# Designing an antibody against ribosomal protein bS18

The target is small ribosomal subunit protein bS18 from an unclassified Streptomyces, possibly just one domain of it: MARRHDPHKAVKARPNPLDAAGITYIDYKNTDLLRKFISDRGKIRSRRVTRVSAQQQRRLSRAIKNARAMALLPYRSK

The starting antibody Fv, numbered sequentially along its heavy (H:) and light (L:) chains, with target residues left unprefixed: VH: EVQLVESGGSVVQPGRALRLSCAASGITISKYNMYWVRQAPGKGLEWLGYITPEDDTTYYADSVKGRFTISRDNSKNTLYLQMNSLRIEDTAVYYCAKLLRHPGSLFAAMDVWGQGTTVTVSS VL: QSVLTQPRSVSGSPGQSVTISCTGTSSDIGGGFGVSWYQQHPGKAPKFMIYDDSKRPSGVPDRFSGSKSGNTASLIISGLQAEDEADYYCSSLDQDYNDVFGGGTQLTVL

Modelled complex:
């Protein structure tokens, strides 16, 4: 069943940083963007902090994982 | 060349409604965040809200939330601002603007602005 | 809810350098989202001058530069010219990812 109107999207009350910056494509090579979503300890920031959608979070997580595998982002060490 | 042209500004009484248009050329507005910004006489710039490309989600400043609605008609490449329950403090020049598309950074910079359309709310 | 604070006015003579400050909080300016700057001549629309703290778009003279340190962003105009007389606004995302503008700075060229 196709959904032309998603009422859950209509109730987003507060911006998130990806919407605010108009970002729809998350390229793993875009390390400047990805670093905004990585904490000082090197963990991917949770949705509670970023308020991005579940889909956006999955795209970020994949891109960060790929960037680390390709040695474009470091793993944070202590 | 990318151009944005606002229209629809006029003199109206408090409580009335008005719709502003922002006609775009040189870009496809459905691909970008599109903004409305206003400037009251002698005052600074005030962000009003925007519409996103992927989800068509709208966000509003608290000062206009519930009264103003942003929409766009992709077939006419035109952005709209529907202003309801207008107040004297809504008197301003209204600008539309386009988000800068830049792949390397997370920011919200407005690279193209229209020339503005003037709304005066007075009794 | 954040307010970006700019001086109301600054002035300089032709050929001098001036700096316009924009001070916020760690969640506005110091939180890592880029600051942008706009120039506005009287009766005109704002013009895009600086983005992401320090990047200059094509067509903006290199005498305009931007920087950020701590919770303060700065627009630096070197080699001041008469046509630089305008209002200048900084902008950023606040802690709720809303766009905010500073109050604006009137630059007078003496």
């Amino acid at each position: 069943m196709a959904r032309r109107h998603d009422p859950h999207k209509a109730v987003k009350a507060r911006p998130n940083p990806l919407d605010a910056a108009g970002i729809t494509y998350i390229d793993y090579k875009n390390t400047d963007l990805l670093r905004k979503f990585i904490s000082d300890r090197g963990k991917i920031r949770s949705r509670r902090v970023t308020r991005v959608s579940a889909q956006q979070q999955r795209r970020l997580s994949r891109a960060i994982k790929n960037a680390r595998a390709m040695a474009l982002l470091p793993y944070r060490s202590k | 060349e990318v151009q944005l042209v606002e229209s629809g500004g006029s003199v109206v009484q408090p409580g009335r409604a008005l719709r502003l248009s922002c006609a775009a050329s040189g870009i496809t507005i459905s691909k970008y965040n599109m903004y409305w910004v206003r400037q009251a006489p002698g005052k600074g710039l005030e962000w009003l809200g925007y519409i996103t490309p992927e989800d068509d989600t709208t966000y509003y400043a608290d000062s206009v939330k519930g009264r103003f609605t942003i929409s766009r008609d992709n077939s006419k490449n035109t952005l709209y601002l529907q202003m309801n329950s207008l107040r004297i403090e809504d008197t301003a020049v209204y600008y539309c603007a386009k988000l800068l598309r830049h792949p390397g950074s997370l920011f919200a910079a407005m690279d193209v602005w229209g020339q503005g359309t003037t709304v005066t709310v007075s009794s | 809810q954040s307010v970006l604070t700019q001086p109301r006015s600054v002035s300089g003579s032709p050929g001098q350098s001036v700096t316009i400050s924009c001070t916020g909080t760690s969640s506005d300016i110091g939180g890592g989202f880029g600051v942008s700057w706009y120039q506005q001549h009287p009766g005109k629309a704002p013009k895009f001058m600086i983005y992401d703290d320090s990047k200059r778009p094509s067509g903006v003279p290199d005498r305009f530069s931007g920087s950020k340190s701590g919770n303060t962003a700065s627009l630096i105009i070197s080699g001041l010219q008469a046509e630089d007389e305008a209002d200048y606004y900084c902008s950023s995302l606040d802690q709720d990812y809303n766009d905010v503008f500073g109050g604006g700075t009137q630059l007078t060229v003496l």

Every structure and every effect on binding described here is a computer prediction, not a measurement.

## Variant 1

Is H:D55→E good or bad for predicted binding?

Good. The starting design has no reliable placement on the target, whereas this variant settles with H:E55, in CDR-H2, grazing Q55. Glutamate keeps the charge and reaches one carbon farther, but so faint a contact hardly explains the gain. This becomes the working design.

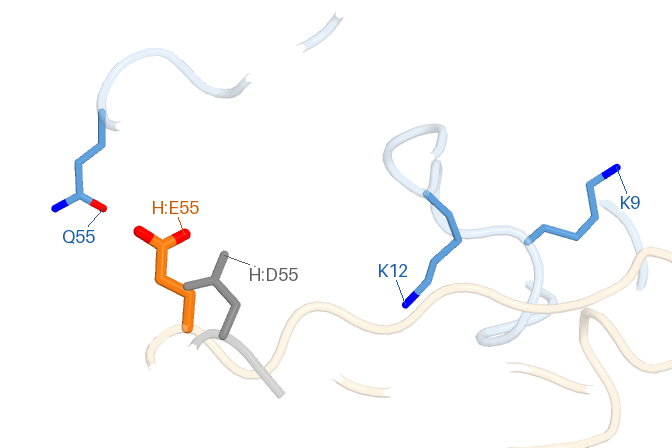
H:D55→E near K9, K12 and Q55, with the old side chain gray, the new one orange and target residues blue. These views use one predicted model apiece and draw its polar contacts as dashes; only those that persist from model to model count as bonds in the text.

## Variant 2

Relative to the working design, would H:S105→Y + L:D96→V be expected to raise or lower binding?

Lower it sharply, most likely. H:S105 in CDR-H3 only brushes I23 and N30, while L:D96 in CDR-L3 forms salt bridges with R14 and R51 and a backbone hydrogen bond to R51. The variant has no dependable pose. Valine cannot pair with arginines and tyrosine may crowd its neighbours, though either substitution could be responsible.

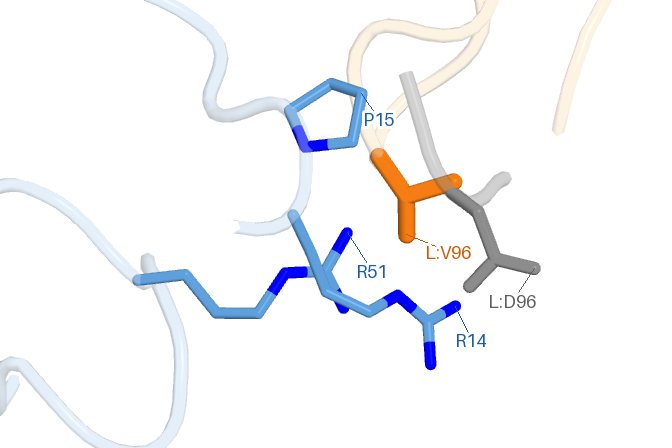
L:D96→V beside R14, P15 and R51, overlaid on the earlier pose.

## Variant 3

Does H:T58→D push the predicted affinity up or down?

Down, a long way. H:T58 in CDR-H2 makes only glancing contact with K12. An acid near a lysine might seem attractive, yet the model can no longer place the antibody with confidence. The old contact is too slight to explain this.

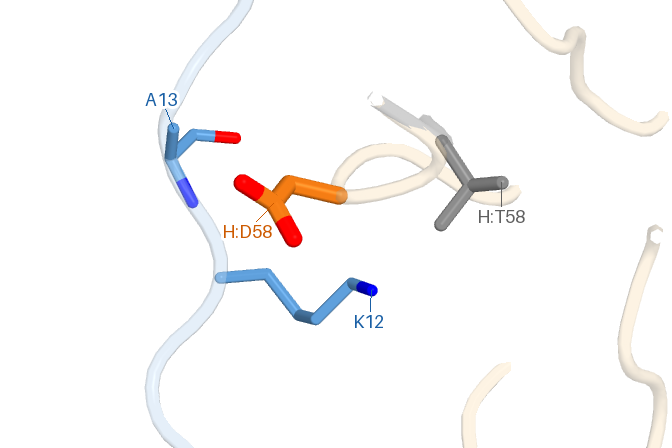
H:T58→D near K12 and A13, overlaid on the earlier pose.

## Variant 4

How does H:E54→D + H:L99→A alter modelled recognition of the target?

Recognition worsens. H:E54 in CDR-H2 rests against T24, and H:L99 in CDR-H3 against A21. Both replacements are shorter, and no convincing pose remains. They may fall short of the target surface, but their effects cannot be separated.

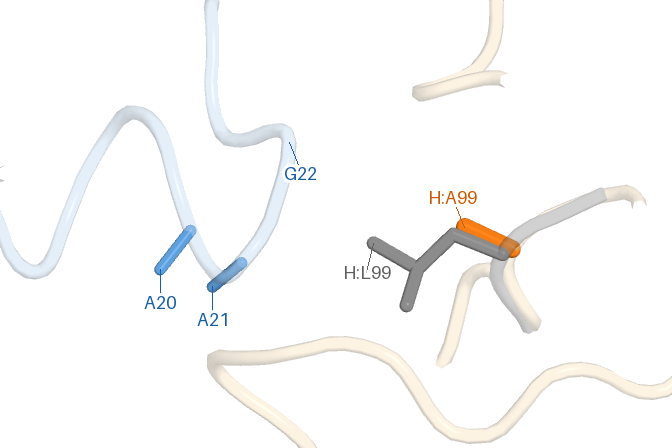
H:L99→A beside A20, A21 and G22, overlaid on the earlier pose.

## Variant 5

Is L:D96→Y good or bad for predicted binding?

Very bad. The aspartate's salt bridges to R14 and R51 give way to an uncertain pose. This time the position changes alone, and since tyrosine and valine both lack a negative charge, the likely lesson is that this arginine pair favors an acidic partner.

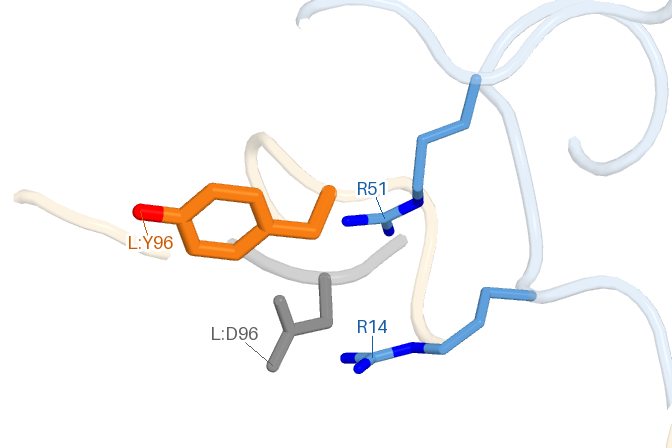
L:D96→Y beside R14 and R51, overlaid on the earlier pose.

## Variant 6

Would H:E54→D + L:F33→M be expected to strengthen or weaken binding?

Weaken it greatly, most likely. H:E54 lies against T24, and L:F33 in CDR-L1 against P17; afterwards the complex has no settled arrangement. Flexible methionine may be a poor substitute for a flat ring against proline. However, H:E54→D has now appeared in two losing pairs and could contribute to both.

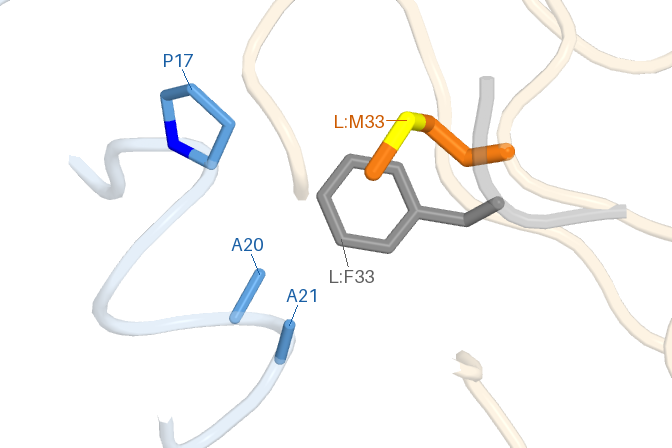
L:F33→M near P17, A20 and A21, overlaid on the earlier pose.

## Variant 7

Which way does H:Y50→N move the predicted affinity?

Steeply down. H:Y50 in CDR-H2 lies against D19 and A20, in a short target helix. With asparagine there is no trustworthy pose, probably because a small polar side chain cannot cover the surface that the ring does.

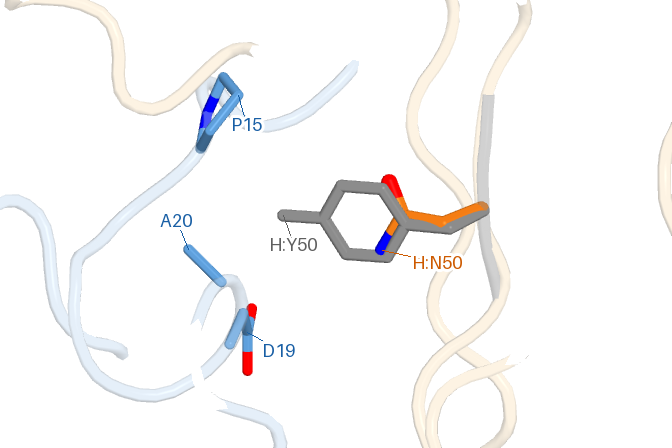
H:Y50→N near P15, D19 and A20, overlaid on the earlier pose.

## Variant 8

What does L:F33→S + L:N98→D do to modelled recognition?

It worsens it. L:F33 contacts P17, and L:N98 in CDR-L3 just reaches P15; the variant cannot be placed reliably. Serine removes the ring and aspartate puts a charge beside a nonpolar proline. Either could be costly, and neither is tested alone.

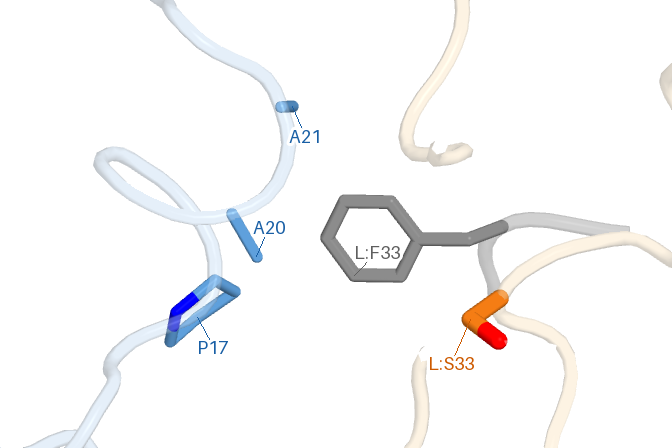
L:F33→S near P17, A20 and A21, overlaid on the earlier pose.

## Variant 9

Good or bad for predicted binding: H:Y59→K?

Bad, by a wide margin. H:Y59 in CDR-H2 spreads across A13, R14, P15 and D19 and hydrogen-bonds to D19. Lysine could in principle pair with D19, but no firm pose emerges. It lacks the broad ring and may be repelled by R14.

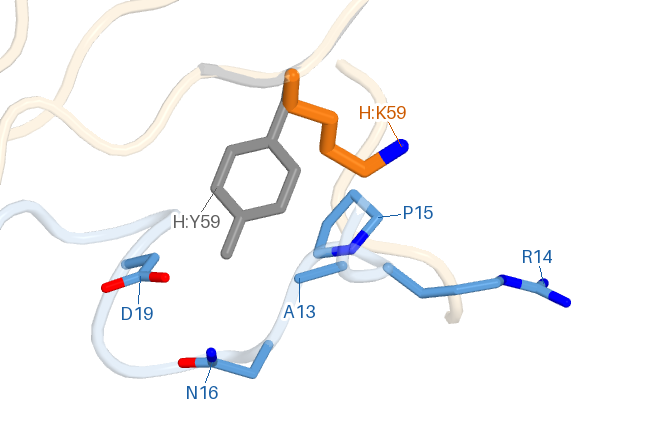
H:Y59→K among A13, R14, P15, N16 and D19, overlaid on the earlier pose.

## Variant 10

Relative to the working design, should L:L93→D raise or lower predicted binding?

Lower it substantially. L:L93 in CDR-L3 sits against A20, a simple hydrophobic contact. With aspartate the placement becomes unreliable, plausibly because a charge would have to shed water against a methyl group that offers nothing in return.

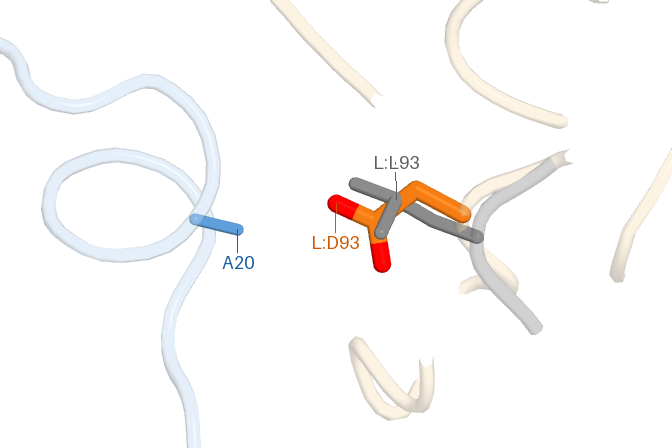
L:L93→D beside A20, overlaid on the earlier pose.

## Variant 11

Does L:G32→D + L:N98→F push the predicted affinity up or down?

Up, a long way. L:G32 in CDR-L1 scarcely reaches K36, whereas aspartate forms a salt bridge with it. L:N98 only skims P15, whereas phenylalanine lies against both R14 and P15. An acid suits the lysine and a ring suits proline and the arginine's long side chain, so both may contribute.

Elsewhere, H:L106 gains contact with P17. H:N33 loses its hydrogen bond to the A20 backbone, H:Y50 loses contact with A20, and H:P53 with T24. Both substitutions join the working design.

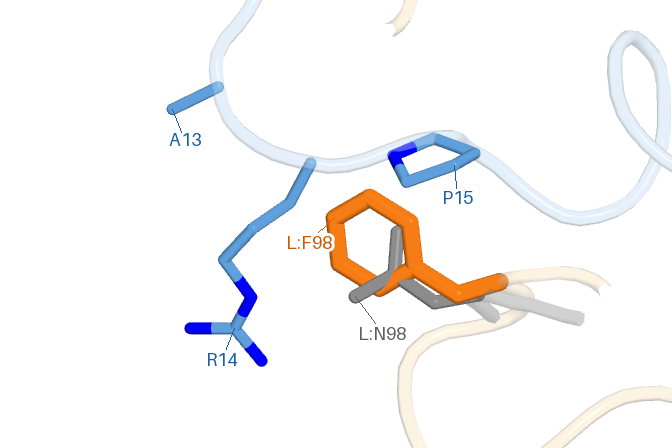
L:N98→F beside A13, R14 and P15.

## Variant 12

How does H:Y59→S alter modelled recognition?

Recognition becomes much worse. The tyrosine covers R14, P15 and D19 and still hydrogen-bonds to D19, while serine leaves the pose unresolved. A hydroxyl alone is apparently not enough without the ring that supplies packing and carries it out to D19.

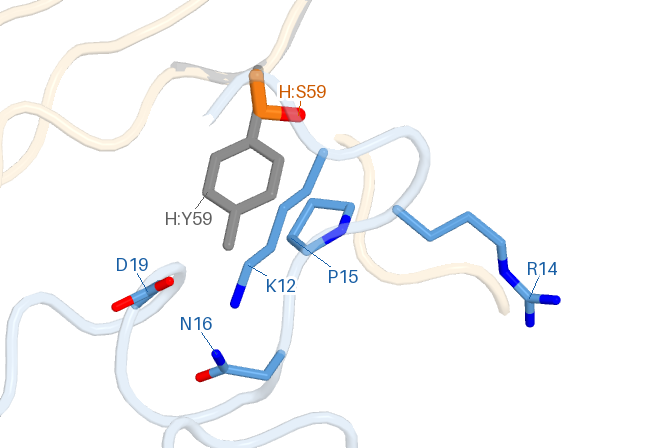
H:Y59→S among K12, R14, P15, N16 and D19, overlaid on the earlier pose.

## Variant 13

Is H:N33→I + H:L106→F good or bad for predicted binding?

Very bad. H:N33 in CDR-H1 hydrogen-bonds to the D19 backbone, whereas isoleucine merely leans on that residue. In CDR-H3, H:L106 contacts P17, L33 and K36, and phenylalanine adds L18, A21, I23 and F37. H:R101 also reaches T24, and H:H102 gains backbone hydrogen bonds with G22 and T24.

However, H:T52 leaves D19, and H:E54 loses both its T24 contact and a salt bridge to R59. The lost polar interactions may outweigh the extra packing, though neither substitution can be singled out.

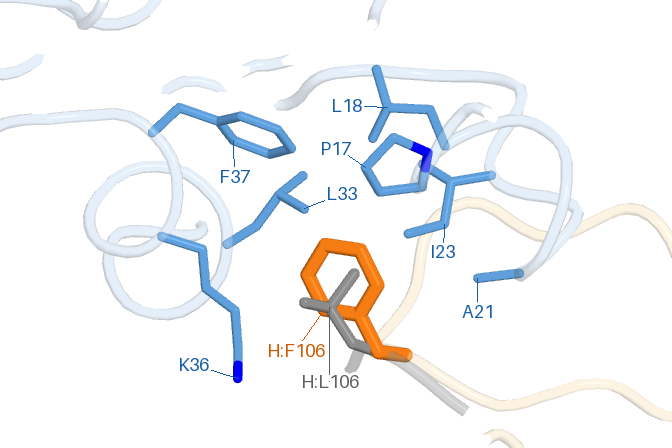
H:L106→F among P17, L18, A21, I23, L33, K36 and F37.

## Variant 14

Would H:T58→I + H:H102→N be expected to raise or lower binding?

Raise it, most likely. H:T58 now has no consistent target contact, and isoleucine only brushes K12. The larger change is in CDR-H3, where H:H102 just reaches I23. H:N102 makes a backbone-to-backbone hydrogen bond with G22, bonds to the backbones of T24 and Y25 and to T24's side chain, and rests against Y25. Neighbouring H:P103 settles onto A21 and I23.

Asparagine's compact amide both donates and accepts hydrogen bonds, which suits an exposed loop backbone. That may explain the gain, but isoleucine's share is unknown. Both substitutions are carried forward.

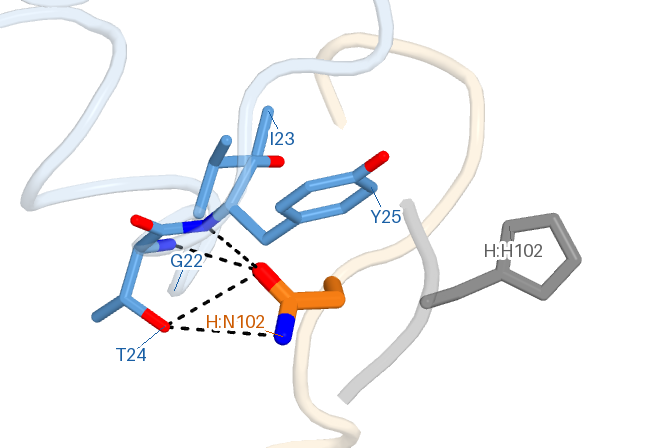
H:H102→N beside G22, I23, T24 and Y25.

## Variant 15

Which way does H:Y35→L move the predicted affinity?

Down. H:Y35 in CDR-H1 only grazes A20, and leucine makes no lasting contact. The main changes are indirect: H:N102 loses its hydrogen bonds to G22 and T24 and engages the A21 backbone and I23 instead, while H:Y50 meets D19. The tyrosine may therefore help hold CDR-H3 in position.

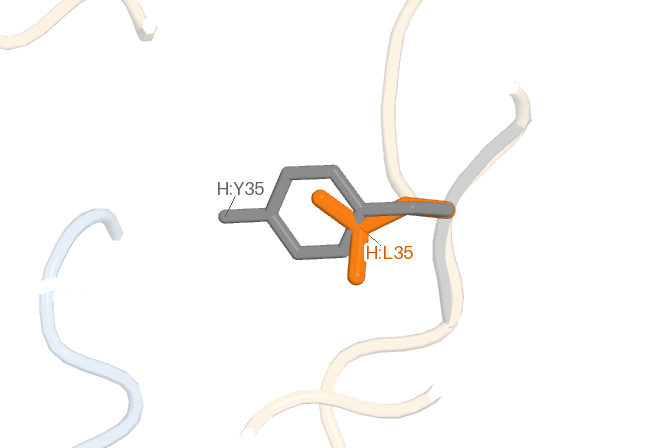
H:Y35→L, with the old binder overlaid on the new pose and no target residue close enough to draw.

## Variant 16

What does L:L93→W + L:Y97→S do to modelled recognition?

It worsens it. In CDR-L3, tryptophan keeps L:L93's contact with A20 and extends over P15, N16 and P17, the stretch that L:Y97 covers in the working design. Serine only skims P15. The pose moves, with new contacts from H:Y50 to A20, H:N102 to the A21 backbone and L:D32 to K36.

Meanwhile H:Y59 comes away from R14 and P15, and H:E55 loses a hydrogen bond to S53. Covering the same patch from a different position seems to disturb CDR-H2.

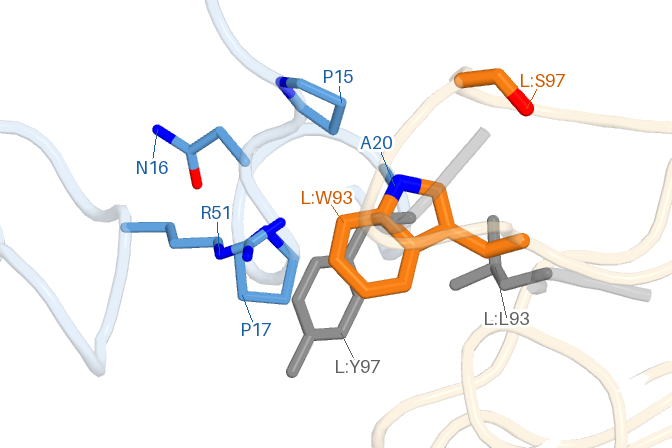
L:L93→W + L:Y97→S near P15, N16, P17, A20 and R51.

## Variant 17

Good or bad for predicted binding: H:N102→T + L:Y97→I?

Decidedly bad. H:N102 holds the hydrogen-bond network along G22, T24 and Y25, and L:Y97 covers P15, N16 and P17. With both replaced, no credible pose is found. Threonine lacks the amide and isoleucine the flat ring, so either or both could account for the loss.

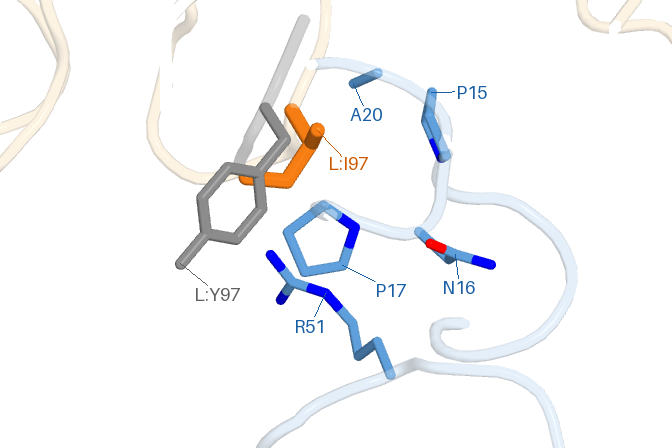
L:Y97→I near P15, N16, P17, A20 and R51.

## Variant 18

Relative to the working design, would H:N33→H + H:Y59→W be expected to raise or lower binding?

Lower it considerably, most likely. Histidine keeps H:N33's hydrogen bond to the D19 backbone and adds contact with G22. Tryptophan retains H:Y59's packing against R14 and P15 and adds A13, but loses D19 and the hydrogen bond to it. The antibody shifts: H:L99 leaves A21, and H:N102 trades its bonds to the G22 and T24 backbones for one to A21.

The pairing leaves the cause open, but the result fits the idea that H:59 needs both tyrosine's ring and its hydroxyl.

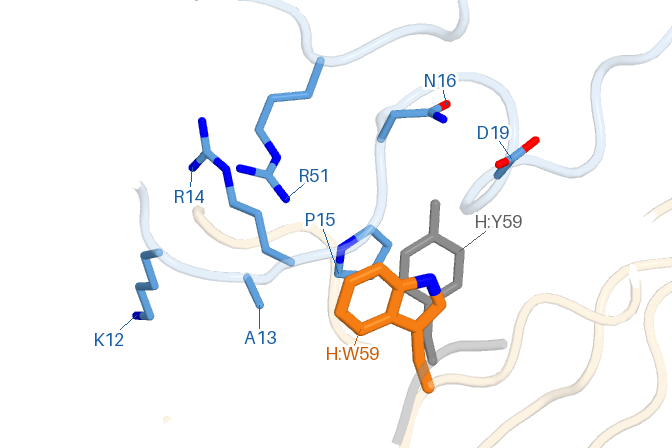
H:Y59→W among K12, A13, R14, P15, N16, D19 and R51.

## What does this target want from a binder?

The best design is variant 14, which carries H:D55→E + H:T58→I + H:H102→N + L:G32→D + L:N98→F. Its predicted binding is far better than the starting design's, though the modelled interface is only moderately certain.

Its sequence is: VH: EVQLVESGGSVVQPGRALRLSCAASGITISKYNMYWVRQAPGKGLEWLGYITPEEDTIYYADSVKGRFTISRDNSKNTLYLQMNSLRIEDTAVYYCAKLLRNPGSLFAAMDVWGQGTTVTVSS VL: QSVLTQPRSVSGSPGQSVTISCTGTSSDIGGDFGVSWYQQHPGKAPKFMIYDDSKRPSGVPDRFSGSKSGNTASLIISGLQAEDEADYYCSSLDQDYFDVFGGGTQLTVL

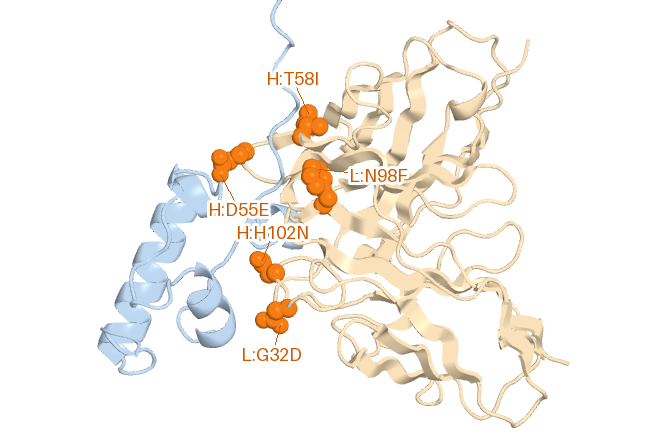
The final complex, with the target pale blue, the binder pale orange and side chains that differ from the start as orange spheres.

The predictions favor acids facing the target's basic residues: L:D96 at R14, L:D32 at K36 and H:E54 at R59. They favor aromatic rings along R14 to P17, supplied by H:Y59, L:Y97 and L:F98, with H:Y59 also hydrogen-bonding to D19. Leucines suit the nonpolar surfaces, with L:L93 on A20, H:L99 on A21 and H:L106 on P17 and L33.

Polar groups complete the modelled interface: H:N33 bonds to the D19 backbone, H:N102 to the loop from G22 to Y25, and H:E55 to S53. The evidence is most direct for H:Y59, L:D96, L:L93 and H:E55, whose positions were changed singly. H:Y35 and H:Y50 also seem worth keeping, despite little direct contact in the final design.

The predictions discourage removing the charge at L:96, replacing H:Y59, and placing aspartate at L:93 or H:58. They also caution against adding bulk simply to touch more of the target, since the variants that spread a larger ring over it lost interactions elsewhere and were predicted to bind less well.